Biochemist: The target is uridine kinase from Eubacteriales.

Target sequence: MISQILQAIRSLPQDHPAVVAIDGRCASGKTTLAARLKQELHCPVFPLDDFFLRPEQRTPQRLAQPGGNVDYERFAQEVLLPWREGKPFFYRPYNCHTQAFDPAVWVSPGTLAIAEGSYSCHPAFWEQADLHLFLTVDPTVQQQRILARNGPEGWKVFQSKWIPLEERYFTAFSIPQRCELCFDTTNFSFK

Starting minibinder: MTEQEFIDEIRRILKENPEERSRELEFLKSAVENPKENFLTDDPDVARALKKEAEELIREFEGQ

Computed backbone of the complex, before any changes:
Amino acid sequence: MISQILQAIRSLPQDHPAVVAIDGRCASGKTTLAARLKQELHCPVFPLDDFFLRPEQRTPQRLAQPGGNVDYERFAQEVLLPWREGKPFFYRPYNCHTQAFDPAVWVSPGTLAIAEGSYSCHPAFWEQADLHLFLTVDPTVQQQRILARNGPEGWKVFQSKWIPLEERYFTAFSIPQRCELCFDTTNFSFK
Amino acid sequence: MTEQEFIDEIRRILKENPEERSRELEFLKSAVENPKENFLTDDPDVARALKKEAEELIREFEGQ
Repeated sequence: MISQILQAIRSLPQDHPAVVAIDGRCASGKTTLAARLKQELHCPVFPLDDFFLRPEQRTPQRLAQPGGNVDYERFAQEVLLPWREGKPFFYRPYNCHTQAFDPAVWVSPGTLAIAEGSYSCHPAFWEQADLHLFLTVDPTVQQQRILARNGPEGWKVFQSKWIPLEERYFTAFSIPQRCELCFDTTNFSFK
Repeated sequence: MTEQEFIDEIRRILKENPEERSRELEFLKSAVENPKENFLTDDPDVARALKKEAEELIREFEGQ
């Protein structure tokens, strides 16, 4: 997996700041993969988890849209477009657990960045990524990983809310079918 | 954007959000102590400038 991804990255055009999007199912290992690539390539990682909607944006009409729970407008405007311009910028992570912004993050220009998280391949900014990865995992292993990570009460929320939202998004925009590279991590050991 | 422009933007946020000021200052202190989380740069001169400006900003708001 890693060697194939590194080879694909090395083949990317070098005439603009590049973006690799890592989309996929929750508990498929996206964060671990992004951390490994960050270590190998010395590149920033922009987590989609910092870009969920603020409370005032959560209208029924917005939440009914596939991927509508993500502030994909803000991610495009604050992160991906400035990254492509190749000048220093900043963005403000939103923490959905505290319902507050976290500290502003300074970003120096560079040659490669990773956008990581479910919804990283959203149609609103698909064209701002040069490589689209999709990570998946069998539902049984996904459940086991979420139980181990988040406990039984956390699993209930993922099962009833977060997983259905992701699956609706994947289906509506054919995300797994459109990504250039897809990996099944069911048999992977993450440690 | 320059390091000073970034710090000026944080100063503006601190001024406009007085209810969140203590929390924002604690975050800024954390960024100074562990810059790899908030100062995404491989340039040591940029990192040093950001840290220096952030420390001055912390002192400005805690000195009042």

Structural biologist: All structures and binding outcomes here are computational estimates, and none has been measured.

Biochemist: Does D to N at binder position 42 improve recognition of the target?

Structural biologist: Yes, predicted recognition improves. In this binder loop, D42 only grazes the target's H42, whereas N42 hydrogen bonds to its backbone. An amide can donate a hydrogen bond where a carboxylate cannot, which may explain the gain. The binder's L40 also gains contact with target P44. This mutant becomes the incumbent.

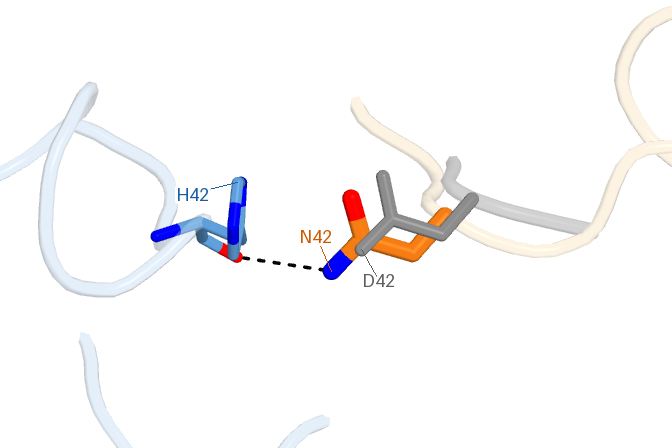
D to N at position 42 beside target H42, with the old side chain gray, the new one orange and target residues blue. These views use one predicted model apiece and draw its polar contacts as dashes; only those that persist from model to model count as bonds in the text.

Biochemist: Is E to L at position 9, together with R to K at 23, an upgrade?

Structural biologist: Yes, a predicted upgrade, and both changes carry forward. In helix 1, L9 rests on target F90 as E9 did, but leucine is a more natural partner for an aromatic ring. In helix 2, K23 keeps the arginine's salt bridge to target D102, adds a hydrogen bond to the backbone of F101 and lies against P103. Elsewhere, binder M1 gains a backbone hydrogen bond with target P88, while binder F39 and L40 meet target W106 and F46, respectively. Neither change can be credited alone.

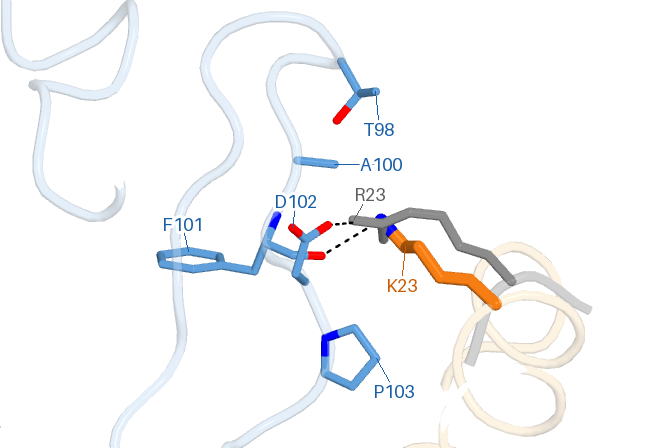
R to K at position 23, with target residues including F101, D102 and P103.

Biochemist: Assume F to E at position 39 is introduced. Is binding predicted to drop?

Structural biologist: Yes, sharply. The binder's loop residue F39 leans on target W106, and with glutamate there, no reliable binding arrangement emerges. Trading an aromatic ring for a charge probably removes important hydrophobic packing. F39 stays.

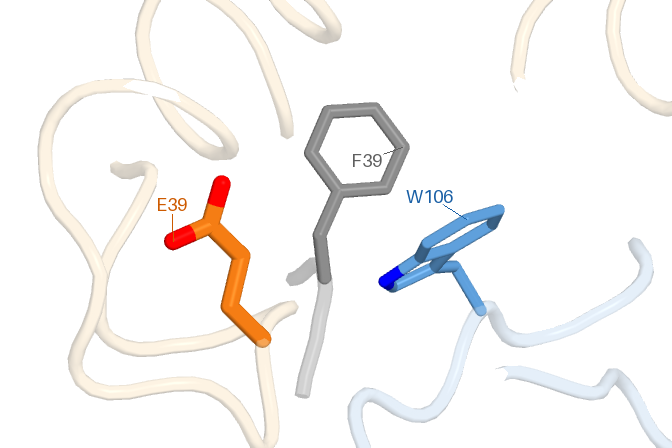
F to E at position 39, laid onto the earlier pose beside target W106.

Biochemist: Does F to Y at position 6 improve recognition?

Structural biologist: Yes, the prediction improves. In helix 1, F6 touches target F90, A104, V105 and W106. Tyrosine keeps all but V105 and adds a hydrogen bond to the backbone of A104. Its hydroxyl on an otherwise unchanged ring seems to outweigh that loss, and the loss of binder M1's hydrogen bond with target P88. This is the new incumbent.

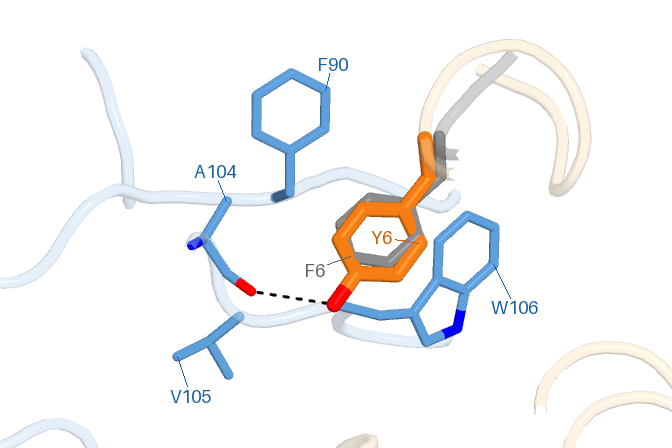
F to Y at position 6, with target F90, A104, V105 and W106.

Biochemist: Is E to Q at position 37, with N to S at 42, an upgrade?

Structural biologist: No, a large predicted downgrade, so neither is kept. In the incumbent's loop, E37 brushes target K38 and N42 bonds to the H42 backbone. The mutant docks differently, and neither new residue holds a lasting contact. Serine may be too short for that bond, or the lost charge may matter.

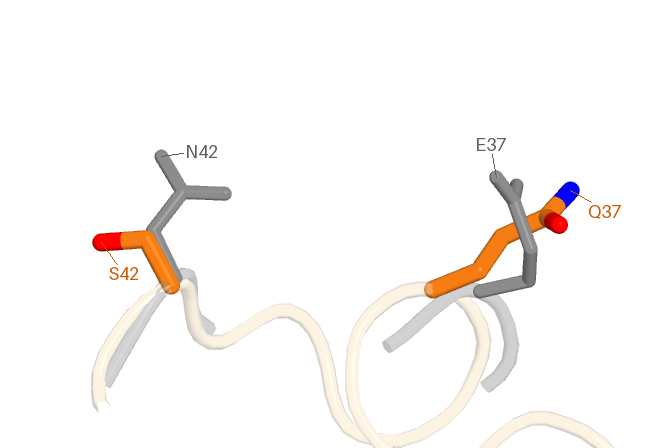
N to S at position 42 and E to Q at 37, with the old binder laid onto the new pose and no target residue near enough to draw.

Biochemist: Suppose we change E to I at position 3 and I to L at 10. Is binding predicted to drop?

Structural biologist: Yes, steeply. Both sit in helix 1, where E3 lies against target W106 and I10 has no regular partner. The binder shifts, leaving I3 grazing target R10 and L10 against target S3. Binder L40 loses target P44 and F46, along with its backbone bond to W106. That loosened loop may explain the drop, though either change could cause it. The incumbent stands.

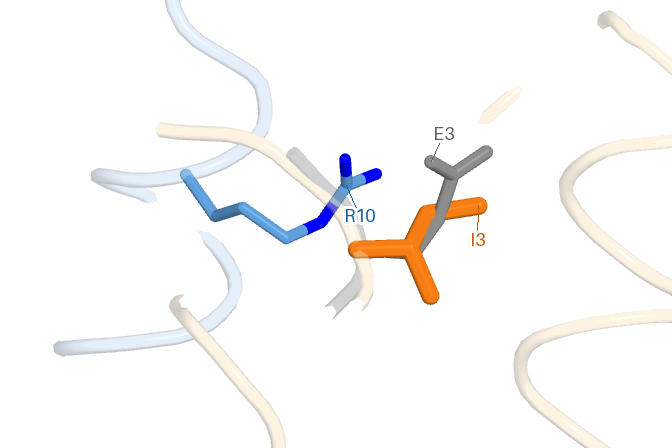
E to I at position 3 near target R10, with the old binder laid onto the new pose.

Biochemist: Does A to E at position 49 improve recognition?

Structural biologist: No, predicted recognition is essentially unaffected. Neither residue at this helix 3 position keeps contact with the target, so the charge presumably has little to act on. A49 remains.

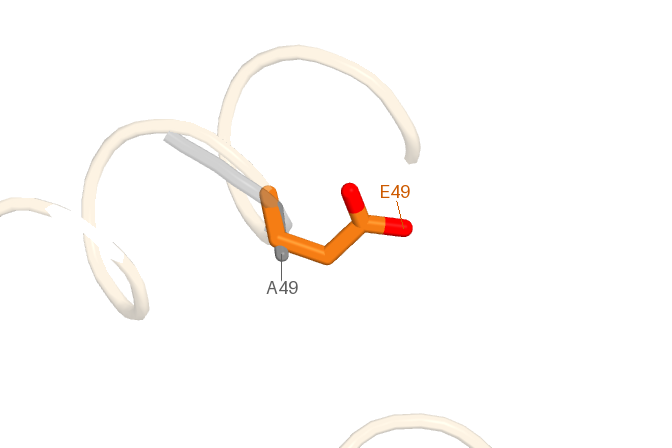
A to E at position 49, with no target residue near enough to draw.

Biochemist: Is E to Y at position 24 an upgrade?

Structural biologist: No, more of a sidegrade in the predictions. The incumbent's E24, in helix 2, rests against target P103, and tyrosine does the same. Aromatic rings often suit proline, but this one finds no additional partner. E24 is retained.

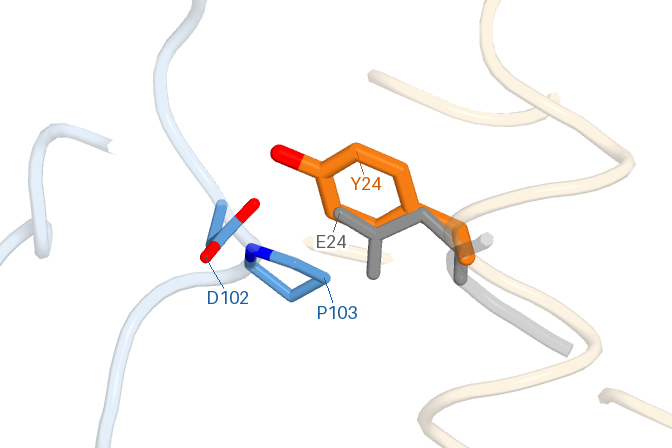
E to Y at position 24, with target D102 and P103.

Biochemist: Assume E to R at position 24 and E to A at 37. Is binding predicted to drop?

Structural biologist: Yes, by a lot, and both are discarded. The binder adopts another pose. R24 leaves target P103 to hydrogen bond with S174, Q177 and the backbone of T171, and position 37 trades target K38 for A64. New hydrogen bonds evidently need not mean a better complex. Since tyrosine is tolerated at 24, losing that acid alone is an unlikely cause; the added positive charge or the loss of E37 could be responsible.

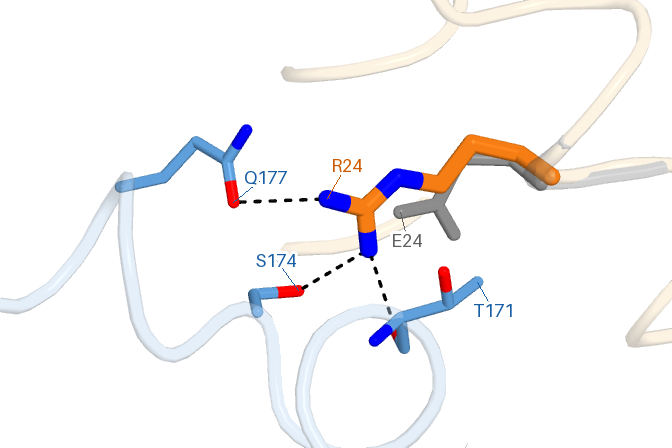
E to R at position 24 with target T171, S174 and Q177, the old binder laid onto the new pose.

Biochemist: Does F to N at position 39 improve recognition?

Structural biologist: No, predicted recognition is much worse. The ring that meets target W106 is gone, and the mutant cannot be placed with confidence. Neutral asparagine fares poorly just as glutamate does, which points to the missing hydrophobic ring more than to charge. F39 stays.

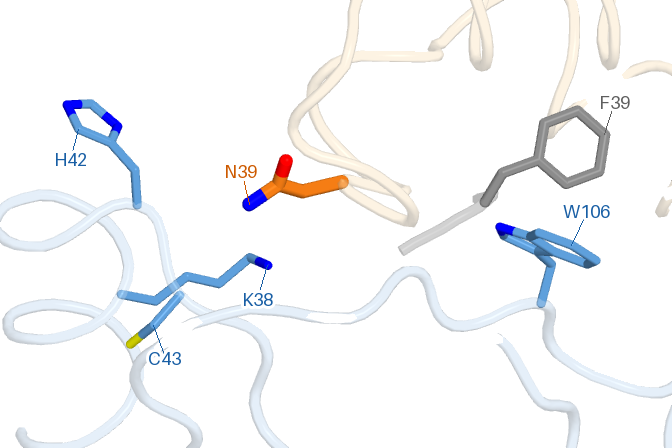
F to N at position 39, laid onto the earlier pose with target K38, H42, C43 and W106.

Biochemist: Is E to A at position 3 an upgrade?

Structural biologist: No, a large predicted downgrade. Alanine still touches target W106, as glutamate does, so the contacts don't explain it. Both mutants lacking E3 suffer, suggesting that its length or charge matters. The incumbent keeps it.

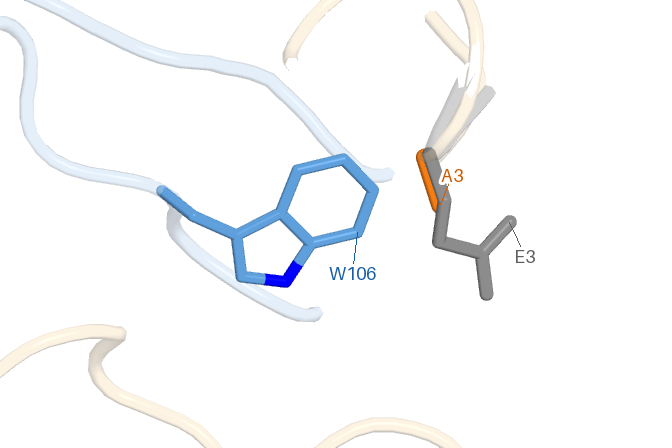
E to A at position 3 beside target W106.

Biochemist: Suppose T to Y at position 41 is introduced. Is binding predicted to drop?

Structural biologist: Yes, heavily. In the binder's loop, T41 hydrogen bonds to target S108, while the tyrosine mutant has no dependable docking arrangement. Tyrosine also has a hydroxyl, but carries it much farther out on a bulky ring, probably beyond where that bond can form. T41 stays.

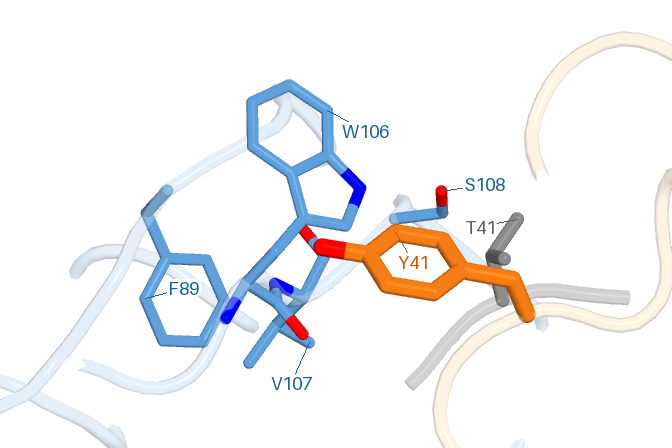
T to Y at position 41, laid onto the earlier pose with target F89, W106, V107 and S108.

Biochemist: Does F to S at position 39, with L to N at 50, improve recognition?

Structural biologist: No, it worsens greatly in the prediction. Binder F39 and L50, the latter in helix 3, both press against target W106. The mutant sits differently, with S39 lacking a stable partner and N50 touching target Q7 and hydrogen bonding to S11. Losing F39 is damaging by itself in the other mutants, so the share due to position 50 is unknown. Neither change is kept.

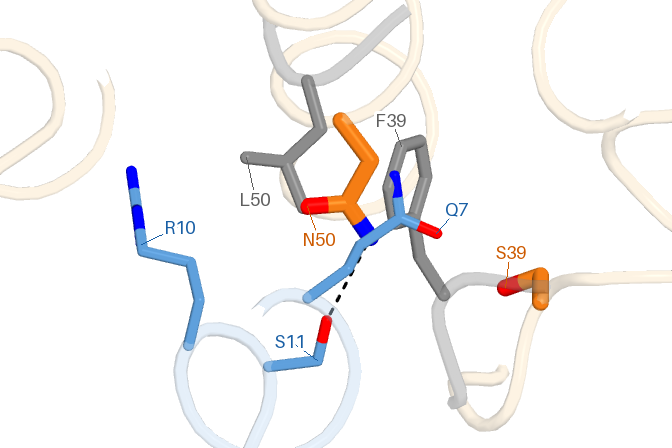
L to N at position 50 and F to S at 39, with target Q7, R10 and S11 and the old binder laid onto the new pose.

Biochemist: Is F to Y at position 27 an upgrade?

Structural biologist: No, a severe predicted downgrade. F27, in helix 2, lies on target P103, but the binder relocates and Y27 meets target S3 and Q4. The hydroxyl that finds a backbone partner at position 6 may have no room or partner here. F27 remains.

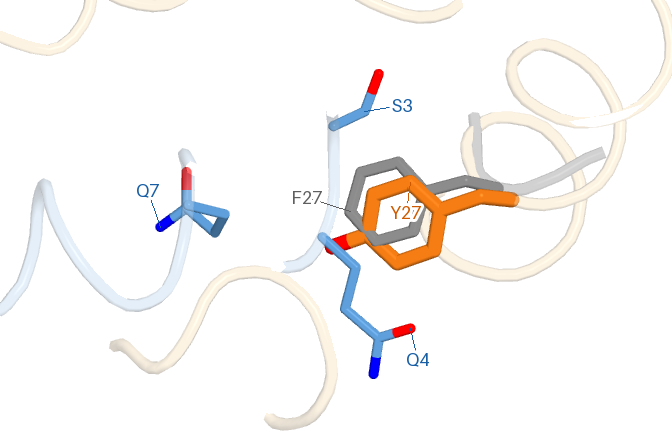
F to Y at position 27 with target S3, Q4 and Q7, the old binder laid onto the new pose.

Biochemist: Assume T to I at position 41 and V to Y at 46. Is binding predicted to drop?

Structural biologist: Yes, substantially, and no trustworthy pose emerges. Isoleucine lacks the hydroxyl for T41's bond to target S108, and tyrosine may crowd the spot where V46, in helix 3, meets target W106. Either could be responsible, and both are dropped.

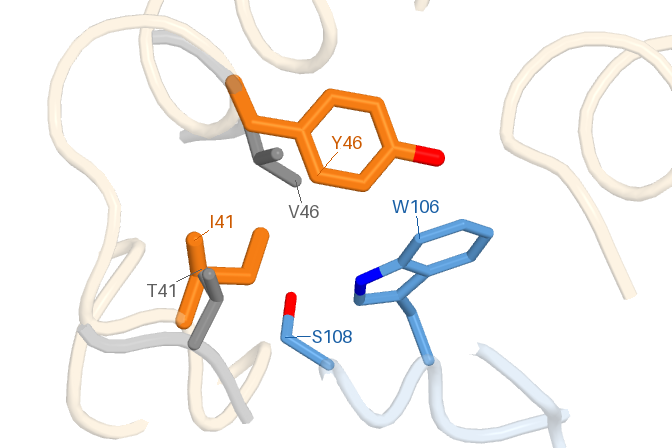
T to I at position 41 and V to Y at 46, laid onto the earlier pose with target W106 and S108.

Biochemist: Which design is best overall?

Structural biologist: The incumbent carrying Y6, L9, K23 and N42. Its interface is confidently modelled, and it is predicted to bind far better than the starting design.

Final sequence: MTEQEYIDLIRRILKENPEERSKELEFLKSAVENPKENFLTNDPDVARALKKEAEELIREFEGQ

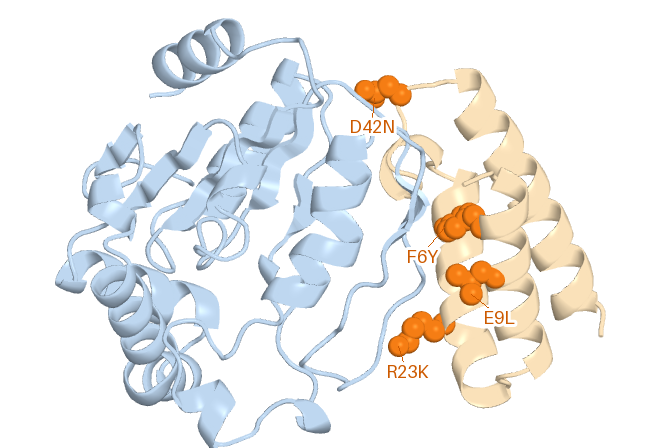
The final complex, with the target pale blue, the binder pale orange and the side chains that differ from the start as orange spheres.

Biochemist: What does this target want from a binder?

Structural biologist: The predictions favor enclosing target W106 with binder M1, E3, Y6, F39, V46 and L50, while binder L40 makes backbone hydrogen bonds to target W106 and S108 and nestles among the neighboring hydrophobic residues. They favor polar groups that reach specific partners: binder Y6 to the target's A104 backbone, N42 to its H42 backbone and T41 to its S108. Leucine at 9 against target F90 and lysine at 23 beside target D102 are favored as a pair, and phenylalanine at 27 suits target P103.

Tyrosine at 24 and glutamate at 49 make little predicted difference. The predictions argue against polar replacements for F39, shortening E3, and tyrosine at 27 or 41. Replacing E37 also deserves caution, although it is only ever changed alongside another residue.